# Shaping a nanobody against a DUF371 domain-containing protein

The surface covered by this nanobody lay across several strands and loops of its target, a DUF371 domain-containing protein, and mixed charged, polar and nonpolar side chains. All structures here were computed, so every effect on binding is a prediction, not a measurement.

Target sequence: MTLEEVVRAQGHENVSGEHASTLEVTSDDFLTPAGDCILAIEADRVPADFDEEFVKACQDANATITATIEADDQNVTVTGTGHPDLSFENDRSHVLRTSDYVDDRTVMVNADAAAGDVDRDLVDALADGSEATLTLSVEHSNE

Starting nanobody: EVQLVESGGGLVQAGGSLRLSCVASGITIKGNLMAWYRQPPGNERDWVATIYDDSTKYADSVKGRFTVSRDNAKNTLYLQMNSLEPEDTATYYCWDRYSNIWGQGTLVTVSS

Computed backbone of the complex, before any changes:
């Protein structure tokens, strides 16, 4: 069974996509060169907005979580897992982590890619200020 | 209430070193994306260095000379500035991305 949450956001001229261990979509209305993990800003929804059924499905280390980020004709899909400690209480940012570290911004652990692994064509589209969509899906797998 | 307080600025001769501190209160800085910026007299605020998790990144003009670090137990961000040049003269600001709060700044003057 697959549950989905969709977040709309946009790129920004300072998107660089260089961070080696995280990837972020944020509701912030600003991005400076310091934020090399951030691919999109002005997200219209945040982790605290997600449906209770989706959240519960993510709170399982056996759950598969997939993040798809689309802008223009480009996309990337990042796959990782849930974790019992994913709170979905953050009111600001969605963070994918290649590690298993969890804080209140984290929506995926053990991600198979970070911002620095994203195709430069997608990064370039985001750096041009293109509208972006983040789709998070969760699938409960058999043990 | 979130506050960032910079200190450690002063007058130093070219080739010298200074260590700036930024003490945070109202937030825990561990793992946060934080940065140092500087504003030279009469100019805009320029990015200097970023720390996020275990990653650091530097502006080209300071790479190899400046080091950003933090002490989570003291909730303090540092900027070690070595081989200072007159062009490094600026007010230095600590910035926390998540609160979007700036400190009041600390003045560094590098004389030739």
């Amino acid at each position: 069974m697959t549950l989905e949450e969709v977040v709309r956001a946009q790129g920004h001229e300072n998107v660089s996509g260089e961070h080696a261990s995280t990837l972020e979509v944020t509701s912030d209305d600003f991005l400076t060169p310091a934020g090399d993990c951030i691919l999109a800003i002005e997200a219209d929804r945040v982790p605290a907005d997600f449906d209770e059924e989706f959240v519960k499905a993510c709170q399982d280390a056996n759950a598969t979580i997939t993040a798809t980020i689309e802008a223009d004709d480009q996309n990337v899909t990042v796959t990782g897992t849930g974790h019992p400690d994913l709170s979905f209480e953050n009111d600001r940012s969605h963070v994918l982590r290649t590690s298993d570290y969890v804080d209140d911004r984290t929506v995926m652990v053990n991600a198979d890619a970070a911002a620095g692994d994203v195709d430069r064509d997608l990064v370039d589209a985001l750096a041009d200020g293109s509208e972006a969509t983040l789709t998070l899906s969760v699938e409960h797998s058999n043990e | 209430e979130v506050q960032l307080v910079e200190s450690g600025g002063g007058l130093v001769q070219a080739g010298g070193s200074l260590r700036l501190s930024c003490v945070a209160s109202g937030i825990t800085i561990k793992g946060n994306l934080m940065a140092w910026y500087r504003q030279p007299p009469g100019n805009e605020r320029d990015w200097v260095a970023t720390i996020y998790d275990d990653s650091t990144k530097y502006a080209d003009s300071v790479k190899g000379r400046f080091t950003v670090s933090r002490d989570n137990a003291k909730n303090t961000l540092y900027l070690q500035m070595n081989s200072l040049e007159p062009e490094d003269t600026a007010t230095y600001y600590c910035w926390d991305r998540y609160s979007n709060i700036w400190g009041q700044g600390t003045l560094v003057t590098v004389s030739s």

Residues are numbered sequentially along each chain, without an antibody numbering scheme. Every replacement was made in the nanobody, and each variant was compared with the parent sequence, meaning the best design up to that point.

## 1. Y52I/S55G

Both replacements lay in CDR2. The starting nanobody could not be placed reliably on the target, so Tyr52 and Ser55 had no defined contacts.

The variant ranked better and became the parent sequence. Ile52 nestled against target His19, Thr22 and Cys37, while its backbone hydrogen-bonded to His19 and Ser21. The backbone of Gly55 also bonded to target Ser21. Smaller side chains may have let the loop approach closely, but neither replacement can take the credit alone.

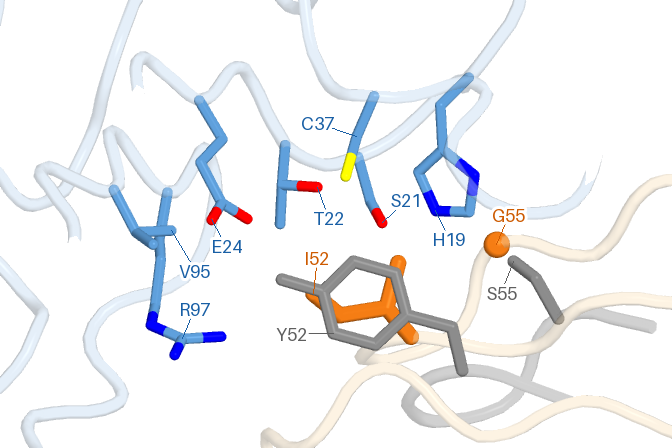
Y52I/S55G near target His19, Ser21, Thr22 and Cys37, with old side chains gray, new ones orange and target residues blue, as in all close-ups. Each close-up shows one of several predicted models, with close polar atoms joined by dashes; the description keeps to bonds found in a majority of the models.

## 2. L33V

Leu33 in CDR1, which rested on target Ala34, was shortened to valine.

The variant ranked far worse, and its position on the target became uncertain. Valine is also hydrophobic, but it branches nearer the backbone and probably could not fill the same space.

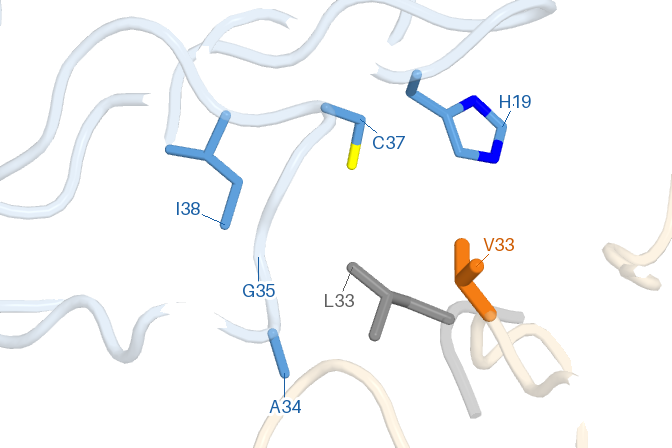
L33V beside target Ala34, Gly35 and Cys37.

## 3. D53G/S99K

Asp53 in CDR2 lay against target Thr22 and formed a salt bridge with target Arg97. The nanobody's Ser99, in CDR3, only grazed target Arg92.

The modelled interface deteriorated sharply, leaving no dependable arrangement of the chains. Glycine removed a complementary charge, while lysine brought a positive one near an arginine. Either could have been responsible.

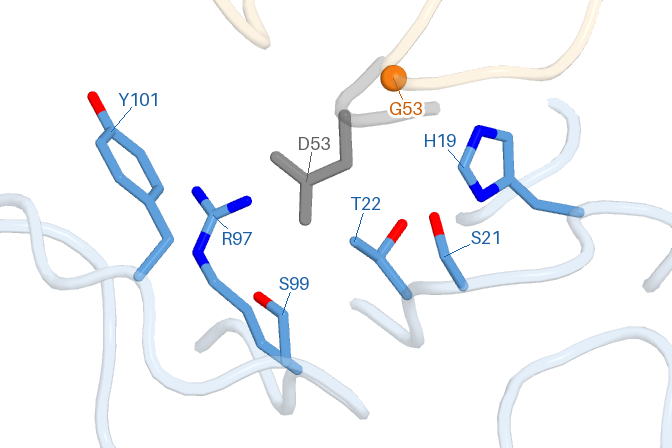
D53G with target Thr22, Arg97 and Ser99.

## 4. R97I

The nanobody's own Arg97, in CDR3, formed salt bridges with target Glu24 and Asp28, hydrogen-bonded to Thr26 and leaned on Ile38. Its backbone bonded to target Arg92, whose like charge lay close by.

With isoleucine there, the design ranked far lower and had no trustworthy placement. A short hydrocarbon side chain presumably gave up the polar interactions without reaching anything that could compensate.

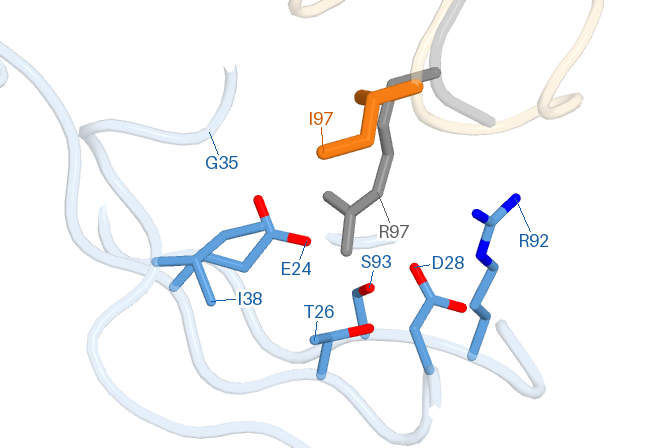
R97I among target Glu24, Thr26, Asp28 and Ile38.

## 5. N32G

Asn32 in CDR1 hydrogen-bonded to target Arg105.

Changing it to glycine gave a far worse ranking and an ill-defined complex. The loss of the amide, added flexibility in the loop, or both could explain this.

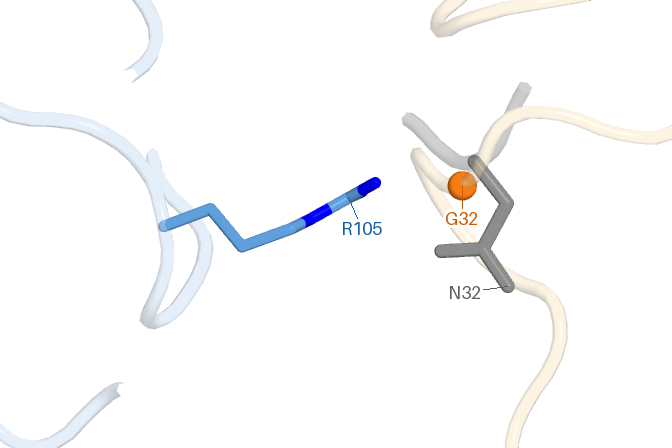
N32G next to target Arg105.

## 6. R97N

Asparagine took the place of nanobody Arg97, the partner of target Glu24, Thr26 and Asp28.

This variant ranked far below the parent sequence and found no settled orientation. Polarity alone seemed insufficient, perhaps because asparagine has neither the length nor the charge of arginine.

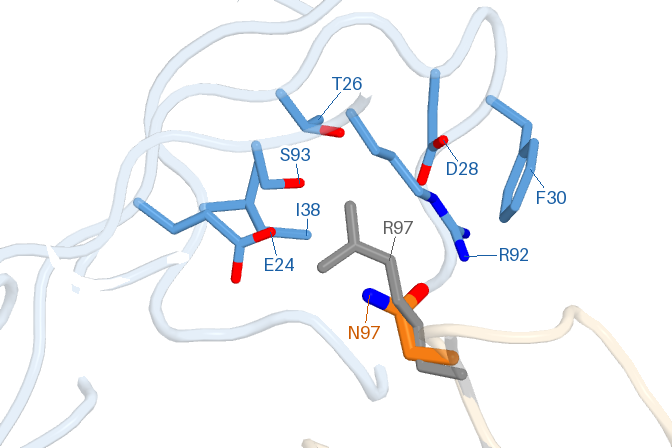
R97N facing target Glu24, Thr26 and Asp28.

## 7. R97Y

Tyrosine replaced the same arginine, which joined the target's acidic pair and touched Ile38.

The design ranked worse, though the drop was smaller than with isoleucine or asparagine. Its placement was again unreliable. A large ring might have recovered some contact, but this parent apparently could not spare the salt bridges.

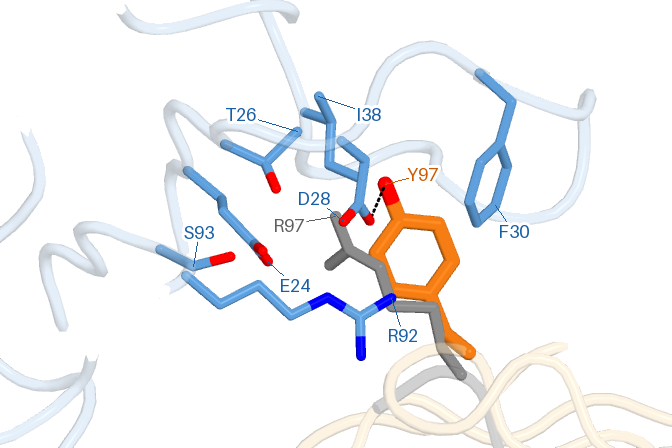
R97Y with target Glu24, Asp28, Phe30 and Ile38.

## 8. G55H

Gly55 in CDR2 met target Ser21 through a backbone hydrogen bond.

Histidine made the modelled interface much worse, and the nanobody lost its defined position. Its ring may have crowded the target or disfavored a backbone shape that glycine adopts easily.

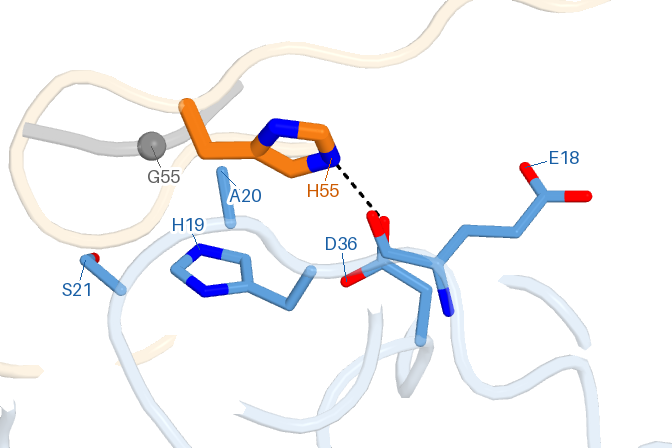
G55H beside target His19, Ala20 and Ser21.

## 9. I52N/Y98I

Ile52 in CDR2 sat against target His19, Thr22 and Cys37. Tyr98 in CDR3 hydrogen-bonded to target Glu24, lay along Arg92 and Arg105, and bonded to Arg92 through its backbone.

Together the replacements ranked far lower, with no credible model of the complex. One made a nonpolar contact polar and the other removed an aromatic ring, so the cost could not be assigned to either.

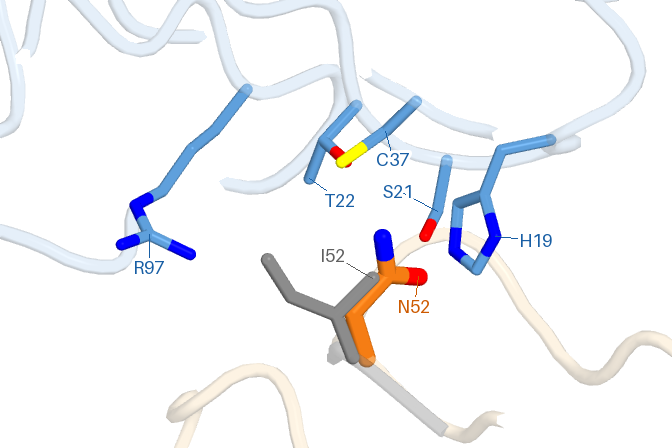
I52N near target His19, Thr22 and Cys37, with the variant superimposed on the earlier design's pose.

## 10. G55V/S99A

Gly55 in CDR2 bonded to target Ser21 through its backbone, while nanobody Ser99 in CDR3 just brushed target Arg92.

The ranking fell steeply, and the orientation became doubtful. Given the histidine result, branched valine at position 55 was the likelier cause, although the alanine was not tested separately.

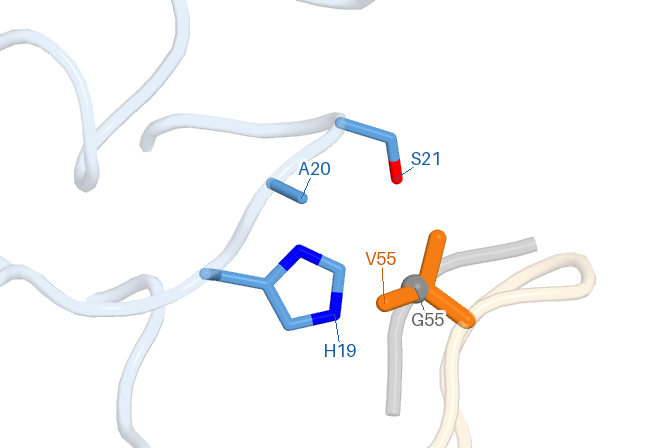
G55V with target His19, Ala20 and Ser21.

## 11. G31E/K57I

Gly31 in CDR1 made a backbone hydrogen bond to target Arg97. Lys57 in CDR2 lay against target Glu18 and Asp36, forming a salt bridge with Glu18.

The variant ranked far worse and could not be positioned with any certainty. Glutamate may have crowded a close backbone contact, or isoleucine may have left the acidic residues without a polar partner.

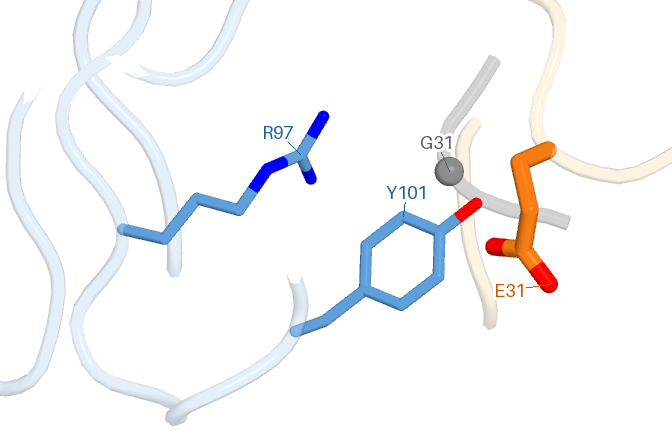
G31E near target Arg97 and Tyr101.

## 12. Y98E

Tyr98 in CDR3, which bonded to target Glu24 and lay along Arg92 and Arg105, became glutamate.

The modelled interface deteriorated badly, and no clear arrangement remained. Although an acid might seem to suit the arginines, it lacks the flat ring that can lie against them and may have been repelled by Glu24.

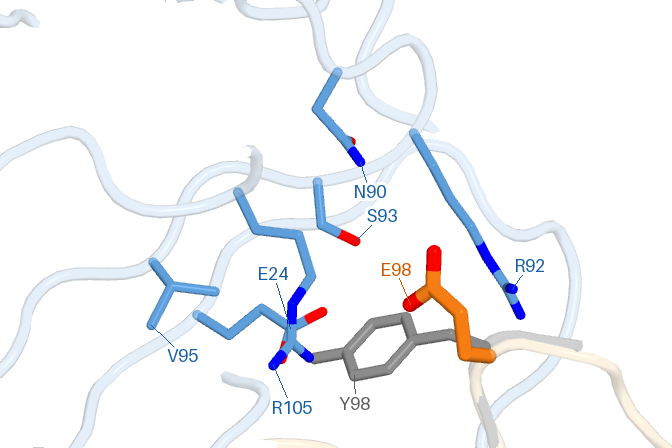
Y98E among target Glu24, Arg92 and Arg105.

## 13. G31S/T56D

The backbone of Gly31 in CDR1 bonded to target Arg97, and Thr56 in CDR2 made only glancing contact with target His19.

This pair ranked far lower, leaving the complex unresolved. Even serine may have been too large at position 31, but the new negative charge at 56, near an acidic part of the target, could also have contributed.

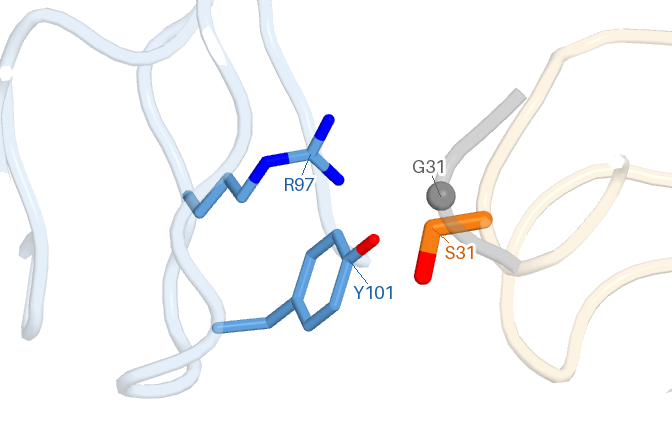
G31S alongside target Arg97 and Tyr101.

## 14. K30R

Lys30 in CDR1 rested on target Tyr101 and hydrogen-bonded to it through the backbone.

With arginine, the design ranked better and became the parent sequence. Arg30 made the same contacts, so these did not explain the gain. Its flat guanidinium group may simply have suited the aromatic ring better.

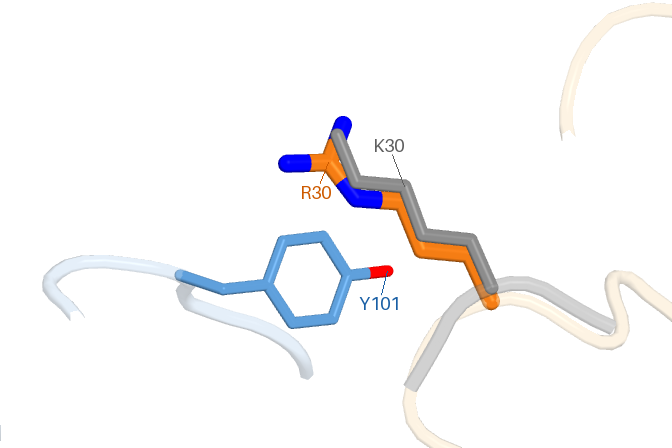
K30R against target Tyr101.

## 15. R97Y

Tyrosine was tried again at nanobody position 97, now alongside Arg30. The outgoing arginine still engaged target Glu24, Thr26, Asp28, Ile38 and Arg92.

The variant ranked about the same, and the parent sequence was kept. Tyr97 lay against target Phe30, Gly35 and Ile38 and hydrogen-bonded to the backbone of Thr32. Nanobody Leu33, Thr50 and Trp95 lost their packing with target Gly35, Ala34 and Phe30, respectively. The ring's new contacts apparently offset the losses. Comparison with variant 7 shows that one replacement can fare differently in different parents.

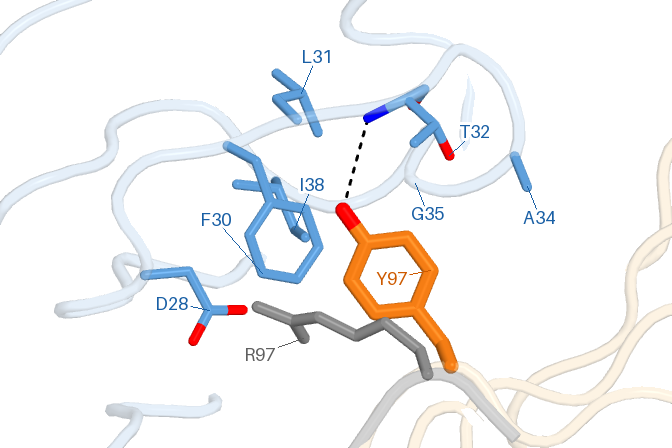
R97Y with target Phe30, Thr32, Gly35 and Ile38.

## 16. K57N

Lys57 in CDR2 touched target Glu18 and Asp36 and formed a salt bridge with the former.

Asparagine ranked far better, and this variant became the parent sequence. Asn57 hydrogen-bonded to both acids and stayed snug against Asp36. Nanobody Asp53 also gained a hydrogen bond to target Ser99, and the Gly55 backbone gained one to target His19. The shorter amide probably let CDR2 settle more closely, outweighing the lost salt bridge.

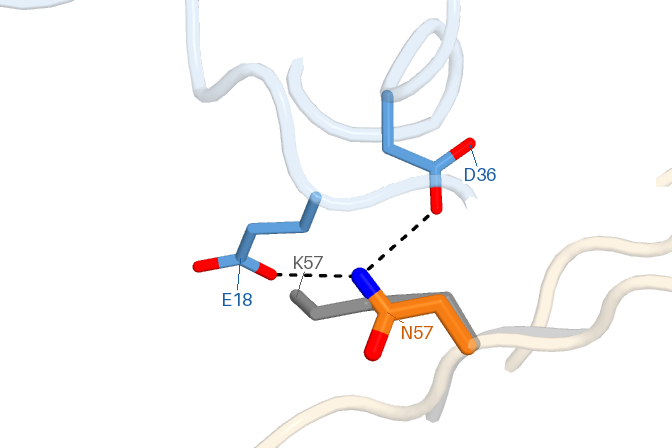
K57N beside target Glu18 and Asp36.

## 17. L33F/T56A

Leu33 in CDR1 covered target Ala34 and Gly35, while Thr56 in CDR2 skimmed target His19.

The modelled interface deteriorated greatly. Phe33 kept leucine's contacts and reached target Cys37, and Ala56 still skimmed His19, but nanobody Asp53 no longer rested on target Thr22. The larger ring may have nudged CDR2 away, though an effect of the alanine could not be excluded.

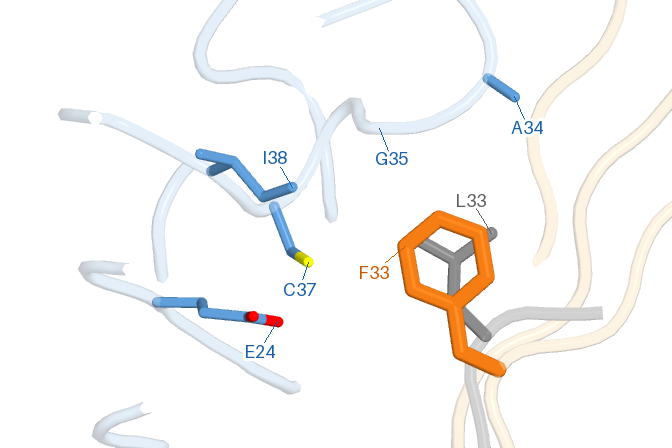
L33F near target Ala34, Gly35 and Cys37.

## 18. G31A

Alanine added a methyl group to Gly31 in CDR1, whose backbone bonded to target Arg97.

The variant ranked far worse. Ala31 touched target Tyr101, and its backbone bonded to Arg105 instead. Nanobody Arg30 lost its backbone bond to Tyr101, while Tyr37 and Ile52 lost their packing with target Ala34 and Thr22, respectively. This isolated replacement suggested that even a methyl group disturbs the fit here, consistent with the glutamate and serine variants.

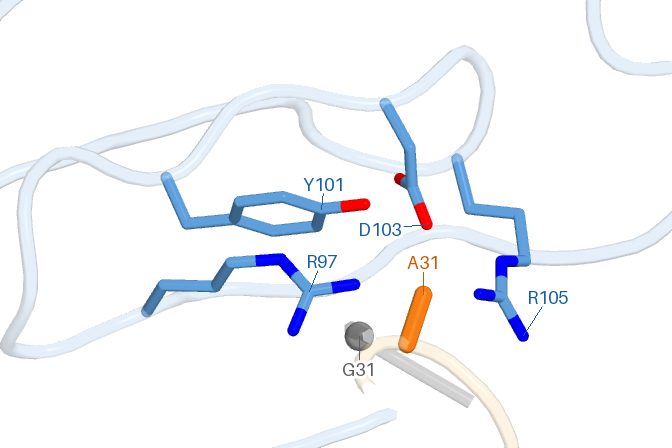
G31A among target Arg97, Tyr101 and Arg105.

## The resulting design

The best design overall was variant 16, carrying K30R/Y52I/S55G/K57N. It ranked far better than the start and had a well-defined predicted interface.

Final nanobody: EVQLVESGGGLVQAGGSLRLSCVASGITIRGNLMAWYRQPPGNERDWVATIIDDGTNYADSVKGRFTVSRDNAKNTLYLQMNSLEPEDTATYYCWDRYSNIWGQGTLVTVSS

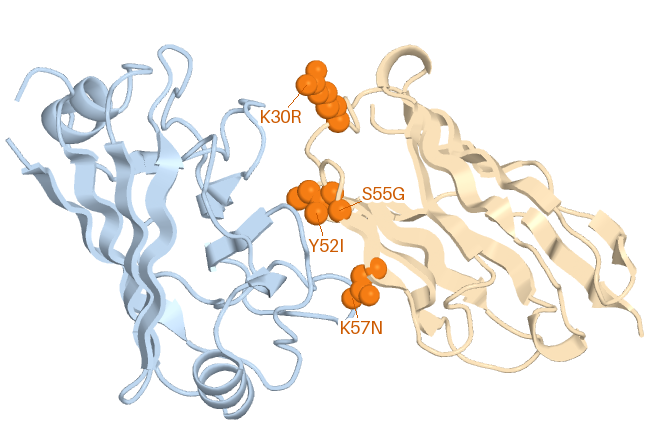
The final complex, with the target pale blue, the nanobody pale orange and side chains differing from the start as orange spheres.

## What this target wants from a binder

In CDR1, the predictions favored Arg30 against target Tyr101, Gly31 with its backbone at target Arg97, and the amide of Asn32 at target Arg105. Medium-sized, hydrophobic Leu33 covered target Ala34 and Gly35. Nanobody Tyr37, Trp47, Thr50 and Trp95 also gathered around Ala34, but were never varied.

In CDR2, they favored compact, nonpolar Ile52 against target His19, Thr22 and Cys37, acidic Asp53 opposite target Arg97, and Gly55 beside target His19 and Ser21. The evidence for positions 52 and 53 came only from paired replacements. At 57, a short, neutral amide suited target Glu18 and Asp36 better than lysine did.

In CDR3, position 97 called for a large side chain: arginine reaching target Glu24 and Asp28 or, once Arg30 was present, tyrosine lying against Phe30 and Ile38. Position 98 favored tyrosine along target Arg92 and Arg105, and in the final model it also hydrogen-bonded to target Asn90.

The predictions argued against adding side chains at nanobody positions 31 and 55, removing the amide at 32, shrinking or possibly enlarging Leu33, shortening the residue at 97, and placing an acid at 98.